Minibinder variants against the SMC-Scp subunit ScpB

The target is ScpB from the Rhizobium/Agrobacterium group, a subunit of the SMC-Scp complex that organizes bacterial chromosomes. Its site combines helices and loops, with hydrophobic and aromatic side chains alongside several acidic ones.

Target sequence, which may be one domain of the protein: MSALAGQIEALLIASSKPVSVEALAELLPDADIAAALGELSRYWQGRGMSLVEESVGVSLLPSKTAAKALSQVGGGNGRRLTEAAVETLCFIALNQPVTVKEIEIARGVKLFKGVVDALMDAGFVRASMRKTDSGRAVTYVTTDLLLEHFGLSSVADFPTPDELEDMMLQQPEI

Starting design, a helical minibinder of 79 residues: SREEAKRRITRVMGKYPLLLLTAMYKGMLDPDVSDESARRYIERKIEEMRRAAPEPLDEEDVEVAKRVAMILFREIKRR

The predicted pose of the binder on its target:
Amino acid sequence: MSALAGQIEALLIASSKPVSVEALAELLPDADIAAALGELSRYWQGRGMSLVEESVGVSLLPSKTAAKALSQVGGGNGRRLTEAAVETLCFIALNQPVTVKEIEIARGVKLFKGVVDALMDAGFVRASMRKTDSGRAVTYVTTDLLLEHFGLSSVADFPTPDELEDMMLQQPEI
Amino acid sequence: SREEAKRRITRVMGKYPLLLLTAMYKGMLDPDVSDESARRYIERKIEEMRRAAPEPLDEEDVEVAKRVAMILFREIKRR
């Protein structure tokens, strides 16, 4: 792997966000960025990382197999969400934008301080502001990271009732 | 009938969206969750819903909800 490809790899590893090709070109003005990204993609092919290119930039992420292995051994920032966190995430996805108070009322339980923070740290949820009659309230919405991570185009990619009926007929024992 | 089954599935999707979405996301977020573990989670949540409900649940709807939840879990886990 070339020194240039190694420099770009280090920049991608150090970044918490996708890095645009324009940003890479500004940081490395005499470099053939496209060629180096091609070299990185070929180097990692079939290995533990994956080079992901999107409209907003380039990222180096664990492959599907490596992400599964990391979740099993607890490595990296891939913390498993608690059942409470998963349920809170699902409630937000269904009812967004929502406040913490609305989540607590609907679920009938007090929400631990850290549950929403954990969802934000994992990148699945972000804060938004809403004007109310009494001022401003913080609301929460899901991010595109959840959809992108699992290859979904939207949370509305649920199977239809027709599709579910067909699946139930194919699996009558379930 | 086929049309009645489809109406029940549609009703279940509107009535228990949190249960169904949670089952799907358990498959997405932890591919190591077994079918048996997911089934136990779904049964536990349904029992919690029975205890909390102001009126008895429609048990035919509940049975369909359990099956739909398991299908969603397995389908997303496959991907």

All structures and binding outcomes here are computed predictions, and none comes from an experiment. At the start, binder helix 2 lies against target C90, F91, L94 and F150, and helix 3 faces target E83 and E87. Helices 1 and 4 meet the target stretch from F158 to I174. Each round edits the working design, meaning the best binder so far, and is compared with it.

Round 1 tries L29->Y + Y41->T, and predicted affinity falls. Beforehand, binder loop residue L29 rests against target L81, V86 and F124, while Y41 in helix 3 touches target E83 and hydrogen-bonds to E87. Threonine may be too short to keep that bond, but the variant has no reliable modelled placement, and neither edit can be blamed alone.

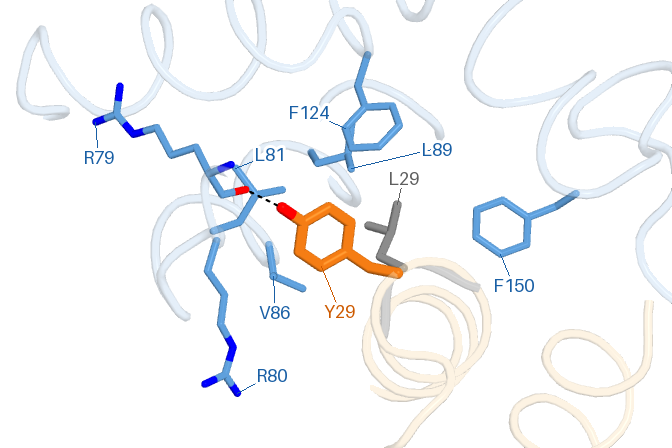
L29->Y, with the old side chain in gray, the new one in orange, and target residues including L81, V86 and F124 in blue. Here and below, any dashes link polar atoms that lie close in one sampled model; a bond that most other predictions lack is treated as absent in the text.

In round 2, K45->Y is computed to be unfavorable. The lysine, in binder helix 3, forms a salt bridge with target E87. How the tyrosine variant sits is uncertain, but losing a positive charge beside an acidic patch is a plausible cost. The starting sequence remains the working design.

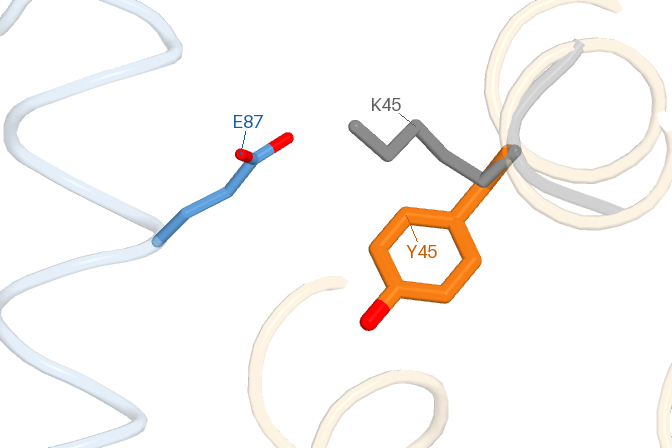
K45->Y near target E87, with the variant laid onto the earlier design's pose.

With M28->K + L29->E in round 3, computed binding goes up sharply. At the end of binder helix 2, M28 touches target F150, whereas K28 reaches H149 as well. Position 29 trades its hydrophobic contacts for a salt bridge to target R80. Helix 2 also resettles: binder L21 moves from target F158 to F150, binder T22 gains target E87 and C90, and binder Y25 leaves C90. This corner of the binder seems to suit polar residues, although the round cannot divide the credit. Both edits enter the working design.

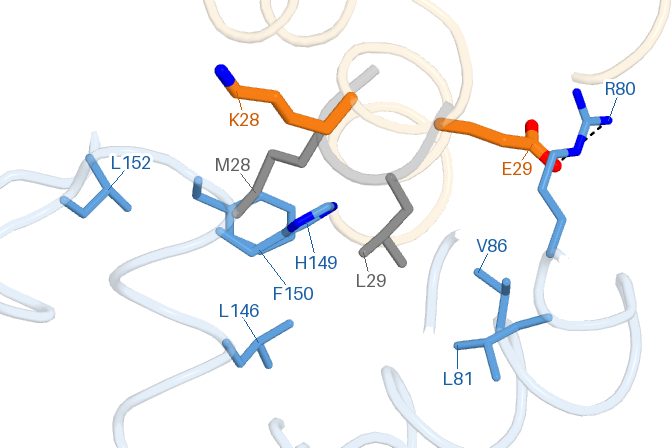
M28->K + L29->E among target residues including R80, V86, H149 and F150.

Round 4, I9->E + I71->F, is predicted to destabilize the complex severely. I9 in binder helix 1 nestles among target P161, L164, E165 and M168, and I71 in helix 4 lies against target M167, M168, Q171 and I174. The variant cannot be placed with confidence. Glutamate would bring a negative charge into a largely hydrophobic spot beside E165, and phenylalanine might crowd its neighbors, so either could be responsible.

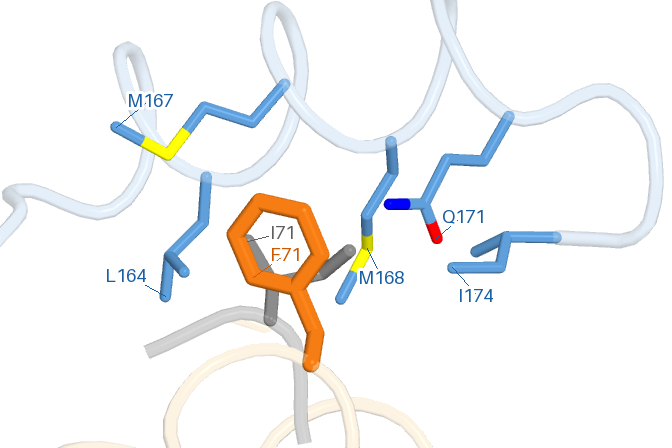
I71->F with target L164, M167, M168, Q171 and I174.

Round 5 makes the reversion K28->M, and predicted affinity falls steeply. Both side chains touch target H149 and F150, and the only contact lost is between binder L18 and target L94, so the contacts hardly explain the size of the drop. The result does show that position 28 matters by itself when E29 is present. K28 stays.

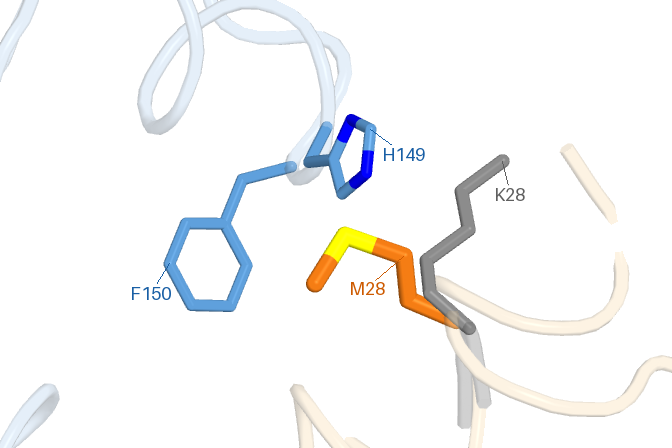
K28->M beside target H149 and F150.

For L18->Y + D30->Y in round 6, computed binding goes down. In binder helix 2, Y18 keeps the leucine's contacts with target C90, F91 and L94. In the following loop, D30's salt bridge to target R80 gives way to a tyrosine that leans on R80 and hydrogen-bonds to the backbone of target L81. Polar contacts appear elsewhere, but binder L21 and Y25 lose target F150 and H149, respectively. Disturbed helix 2 packing may outweigh the gains.

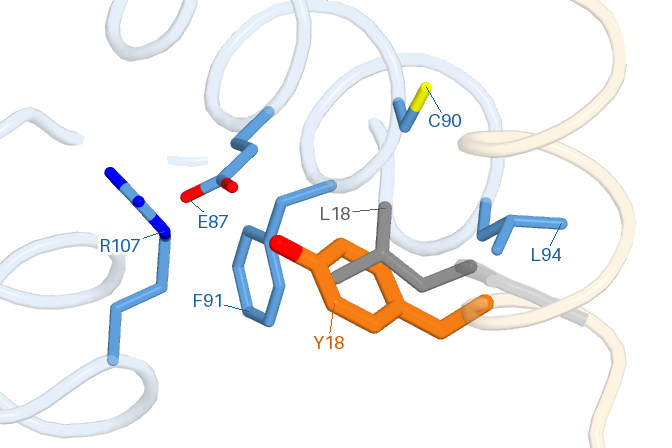
L18->Y with target residues including C90, F91 and L94.

The round 7 pair, R74->K + E75->D, is computed to be strongly unfavorable. In binder helix 4, R74 hydrogen-bonds to target Q171, forms a salt bridge with E173 and touches I174, while lysine keeps only the I174 contact. Binder E75 rests on target M167, which aspartate merely grazes. Both charges are preserved, so reach and shape probably matter here.

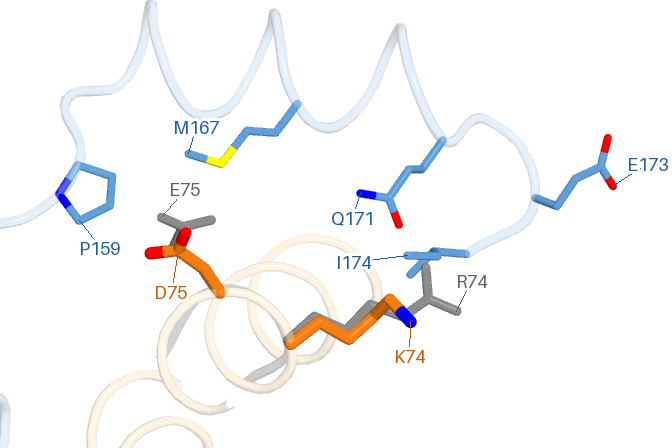
R74->K + E75->D with target P159, M167, Q171, E173 and I174.

Round 8 tests I9->T, and predicted affinity falls. Threonine still meets target P161, L164 and E165 and adds a hydrogen bond to E165, but it no longer reaches M168. Despite some new contacts elsewhere, binder L18 loses target L94 and binder L21 loses target F150. Hydrophobic bulk at position 9 appears to be worth more than the added bond.

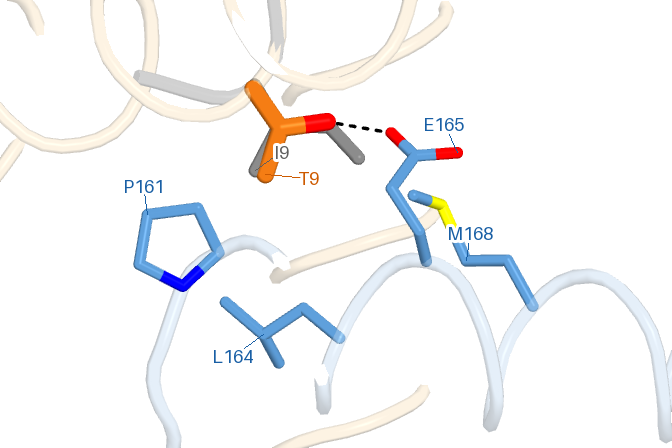
I9->T among target P161, L164, E165 and M168.

In round 9, R79->M leaves computed binding essentially unchanged. The binder's last residue only brushes target F150 and L152 with either side chain, which probably explains the indifference. The working design keeps R79.

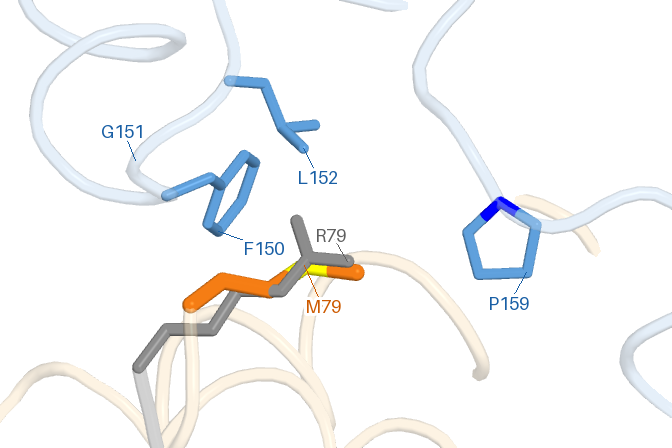
R79->M near target F150, G151, L152 and P159.

Round 10 introduces I71->G, which is predicted to destabilize the complex greatly. No dependable arrangement emerges for the variant. Glycine removes the side chain that covers target M167, M168, Q171 and I174, and its flexibility may also loosen binder helix 4.

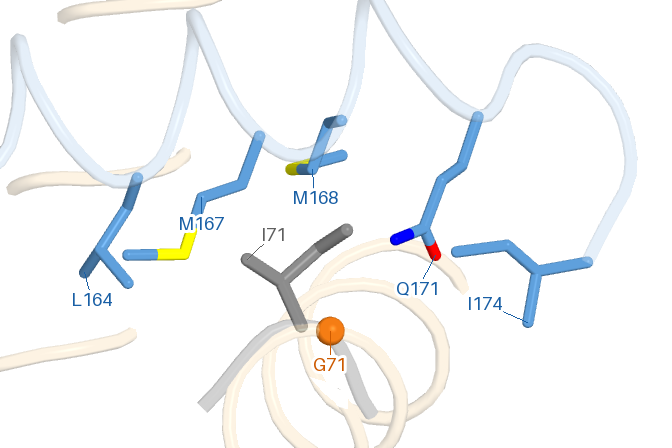
I71->G with target L164, M167, M168, Q171 and I174.

After Y25->I + L57->I in round 11, computed binding goes down a long way. In the working design, Y25 of helix 2 spreads across target V86, L89, F124, H149 and F150, while loop residue L57 has no lasting target contact. Loss of the aromatic ring is the likelier cause, but the edits are not separated and the variant's placement is unresolved.

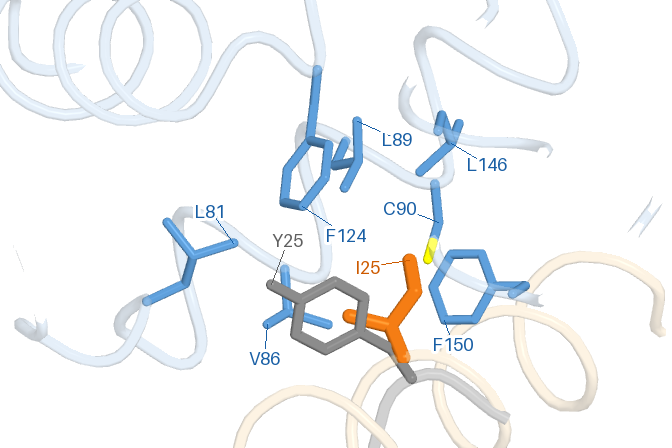
Y25->I among target residues including V86, L89, F124 and F150.

Round 12 combines Y25->M + I71->A, and predicted affinity falls heavily, again without a trustworthy model of the complex. Methionine lacks the flat ring that binder Y25 offers to target F124 and F150, and alanine is probably too small to cover target M167 and M168. Either loss could account for the result, and the working design is still that of round 3.

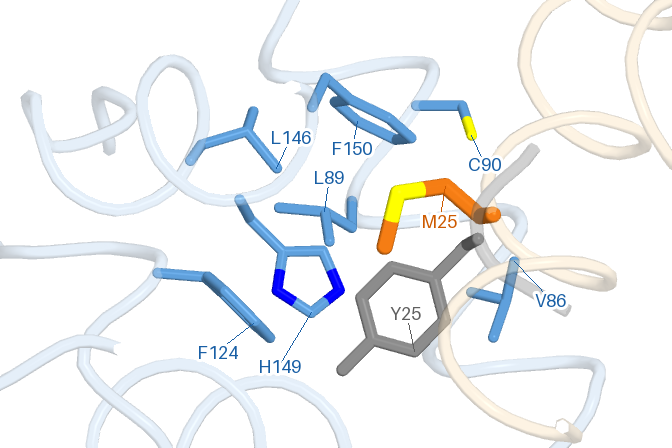
Y25->M with target residues including V86, F124, H149 and F150.

In round 13, K28->S is computed to be favorable. Serine gives up the lysine's contact with target F150 but stays against H149 and hydrogen-bonds to it. With serine ahead of lysine and lysine well ahead of methionine, the position seems to prefer a polar side chain, especially a short one that can pair with the histidine. S28 is carried forward.

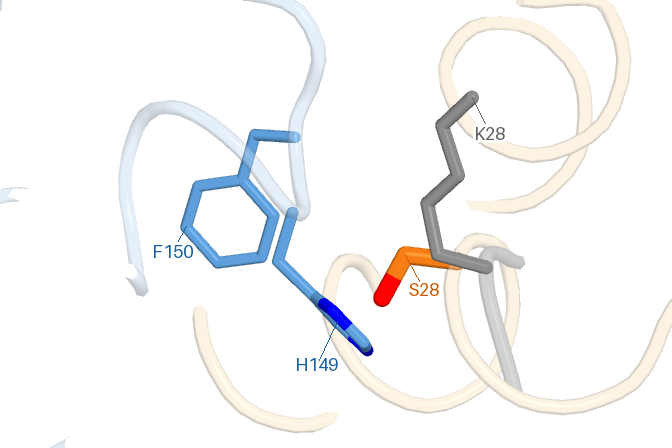
K28->S beside target H149 and F150.

Round 14, T10->R + D30->L, is predicted to stabilize the complex. In binder helix 1, T10 scarcely reaches target P161, whereas the longer arginine lies against it. Binder position 30 drops its salt bridge with target R80, and the leucine settles on a target helix at A67, K68 and S71. Binder Y41 also gains a hydrogen bond to target E87. The added packing may explain the gain, though neither edit is tested alone. Both join the working design.

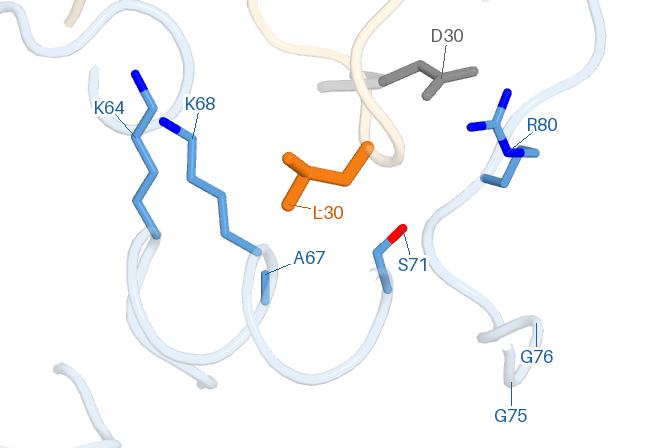
D30->L with target residues including A67, K68, S71 and R80.

Round 15 applies E29->L + L30->D, and computed binding goes down markedly. Binder E29 by now only skims target R80 and V86, while L29 contacts target V86, F124 and H149. D30 recovers the salt bridge to R80 but abandons the helix around target K68. Among other shifts, binder L21, T22 and S28 lose their packing against target F150, E87 and H149, respectively. The loop may therefore influence how helix 2 sits, which would explain why extra local contacts need not help. E29 and L30 stay.

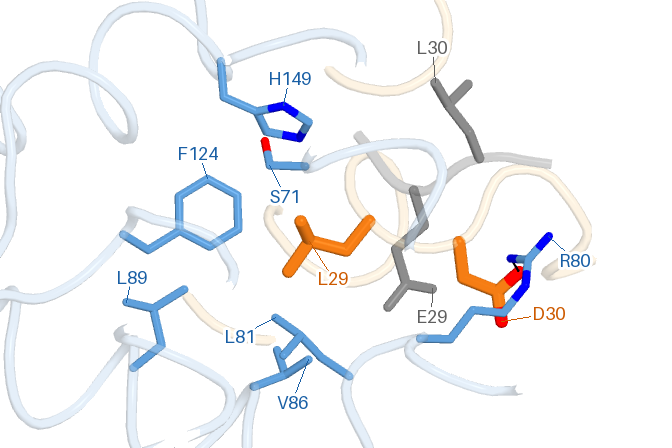
E29->L + L30->D with target residues including S71, R80, V86, F124 and H149.

The edit in round 16, I76->G, is computed to be highly unfavorable. I76, late in binder helix 4, touches target F150, and glycine holds no persistent contact. Farther away, binder L30 loses target K68, and binder Y41 loses target E83 and E87. The isoleucine plausibly supports both its own helix and the binder's overall seating.

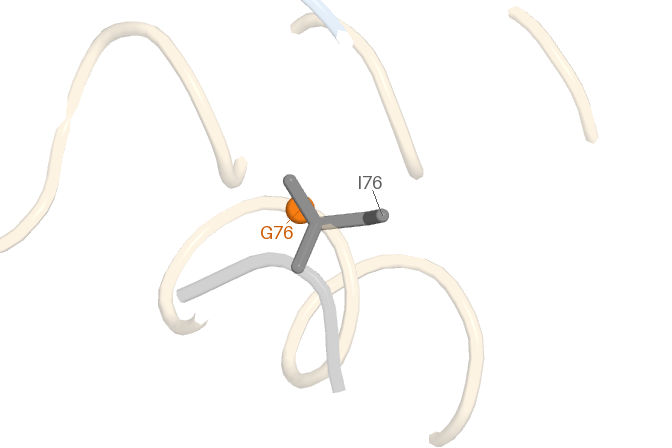
I76->G, with the old binder laid onto the new pose and no target residue close enough to be drawn.

The best design overall comes from round 14 and differs from the start by T10->R + M28->S + L29->E + D30->L. Its predicted binding is far better than the start's, and its interface is modelled with confidence.

Final sequence: SREEAKRRIRRVMGKYPLLLLTAMYKGSELPDVSDESARRYIERKIEEMRRAAPEPLDEEDVEVAKRVAMILFREIKRR

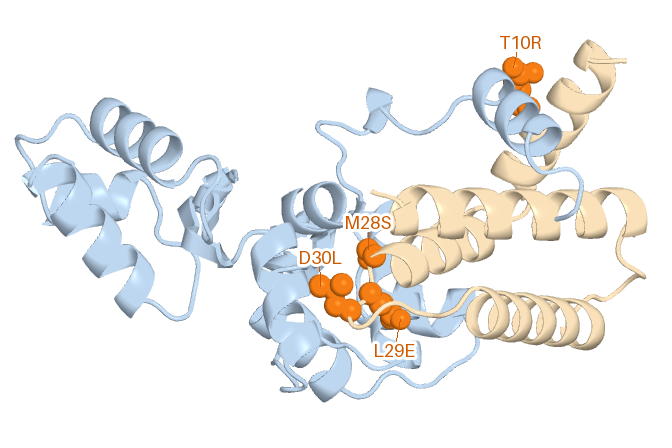
The whole final complex, with the target in pale blue, the binder in pale orange and the side chains that differ from the start as orange spheres.

Against this target, the predictions favor substantial hydrophobic side chains on the binder: I9 against target L164 and M168, I71 against target M167 and M168, I76 against target F150, and probably an aromatic Y25 beside target F124. Around these they favor a small polar residue at 28 for target H149, a positive charge at 45 for target E87, and the long side chains of R74 and E75 along the target's tail. Binder E29, L30 and R10 are also favored, though only on the evidence of paired edits. They argue against glycine at 71 or 76, a polar residue at 9, methionine at 28, shortening 74 and 75 together, and combining leucine at 29 with aspartate at 30.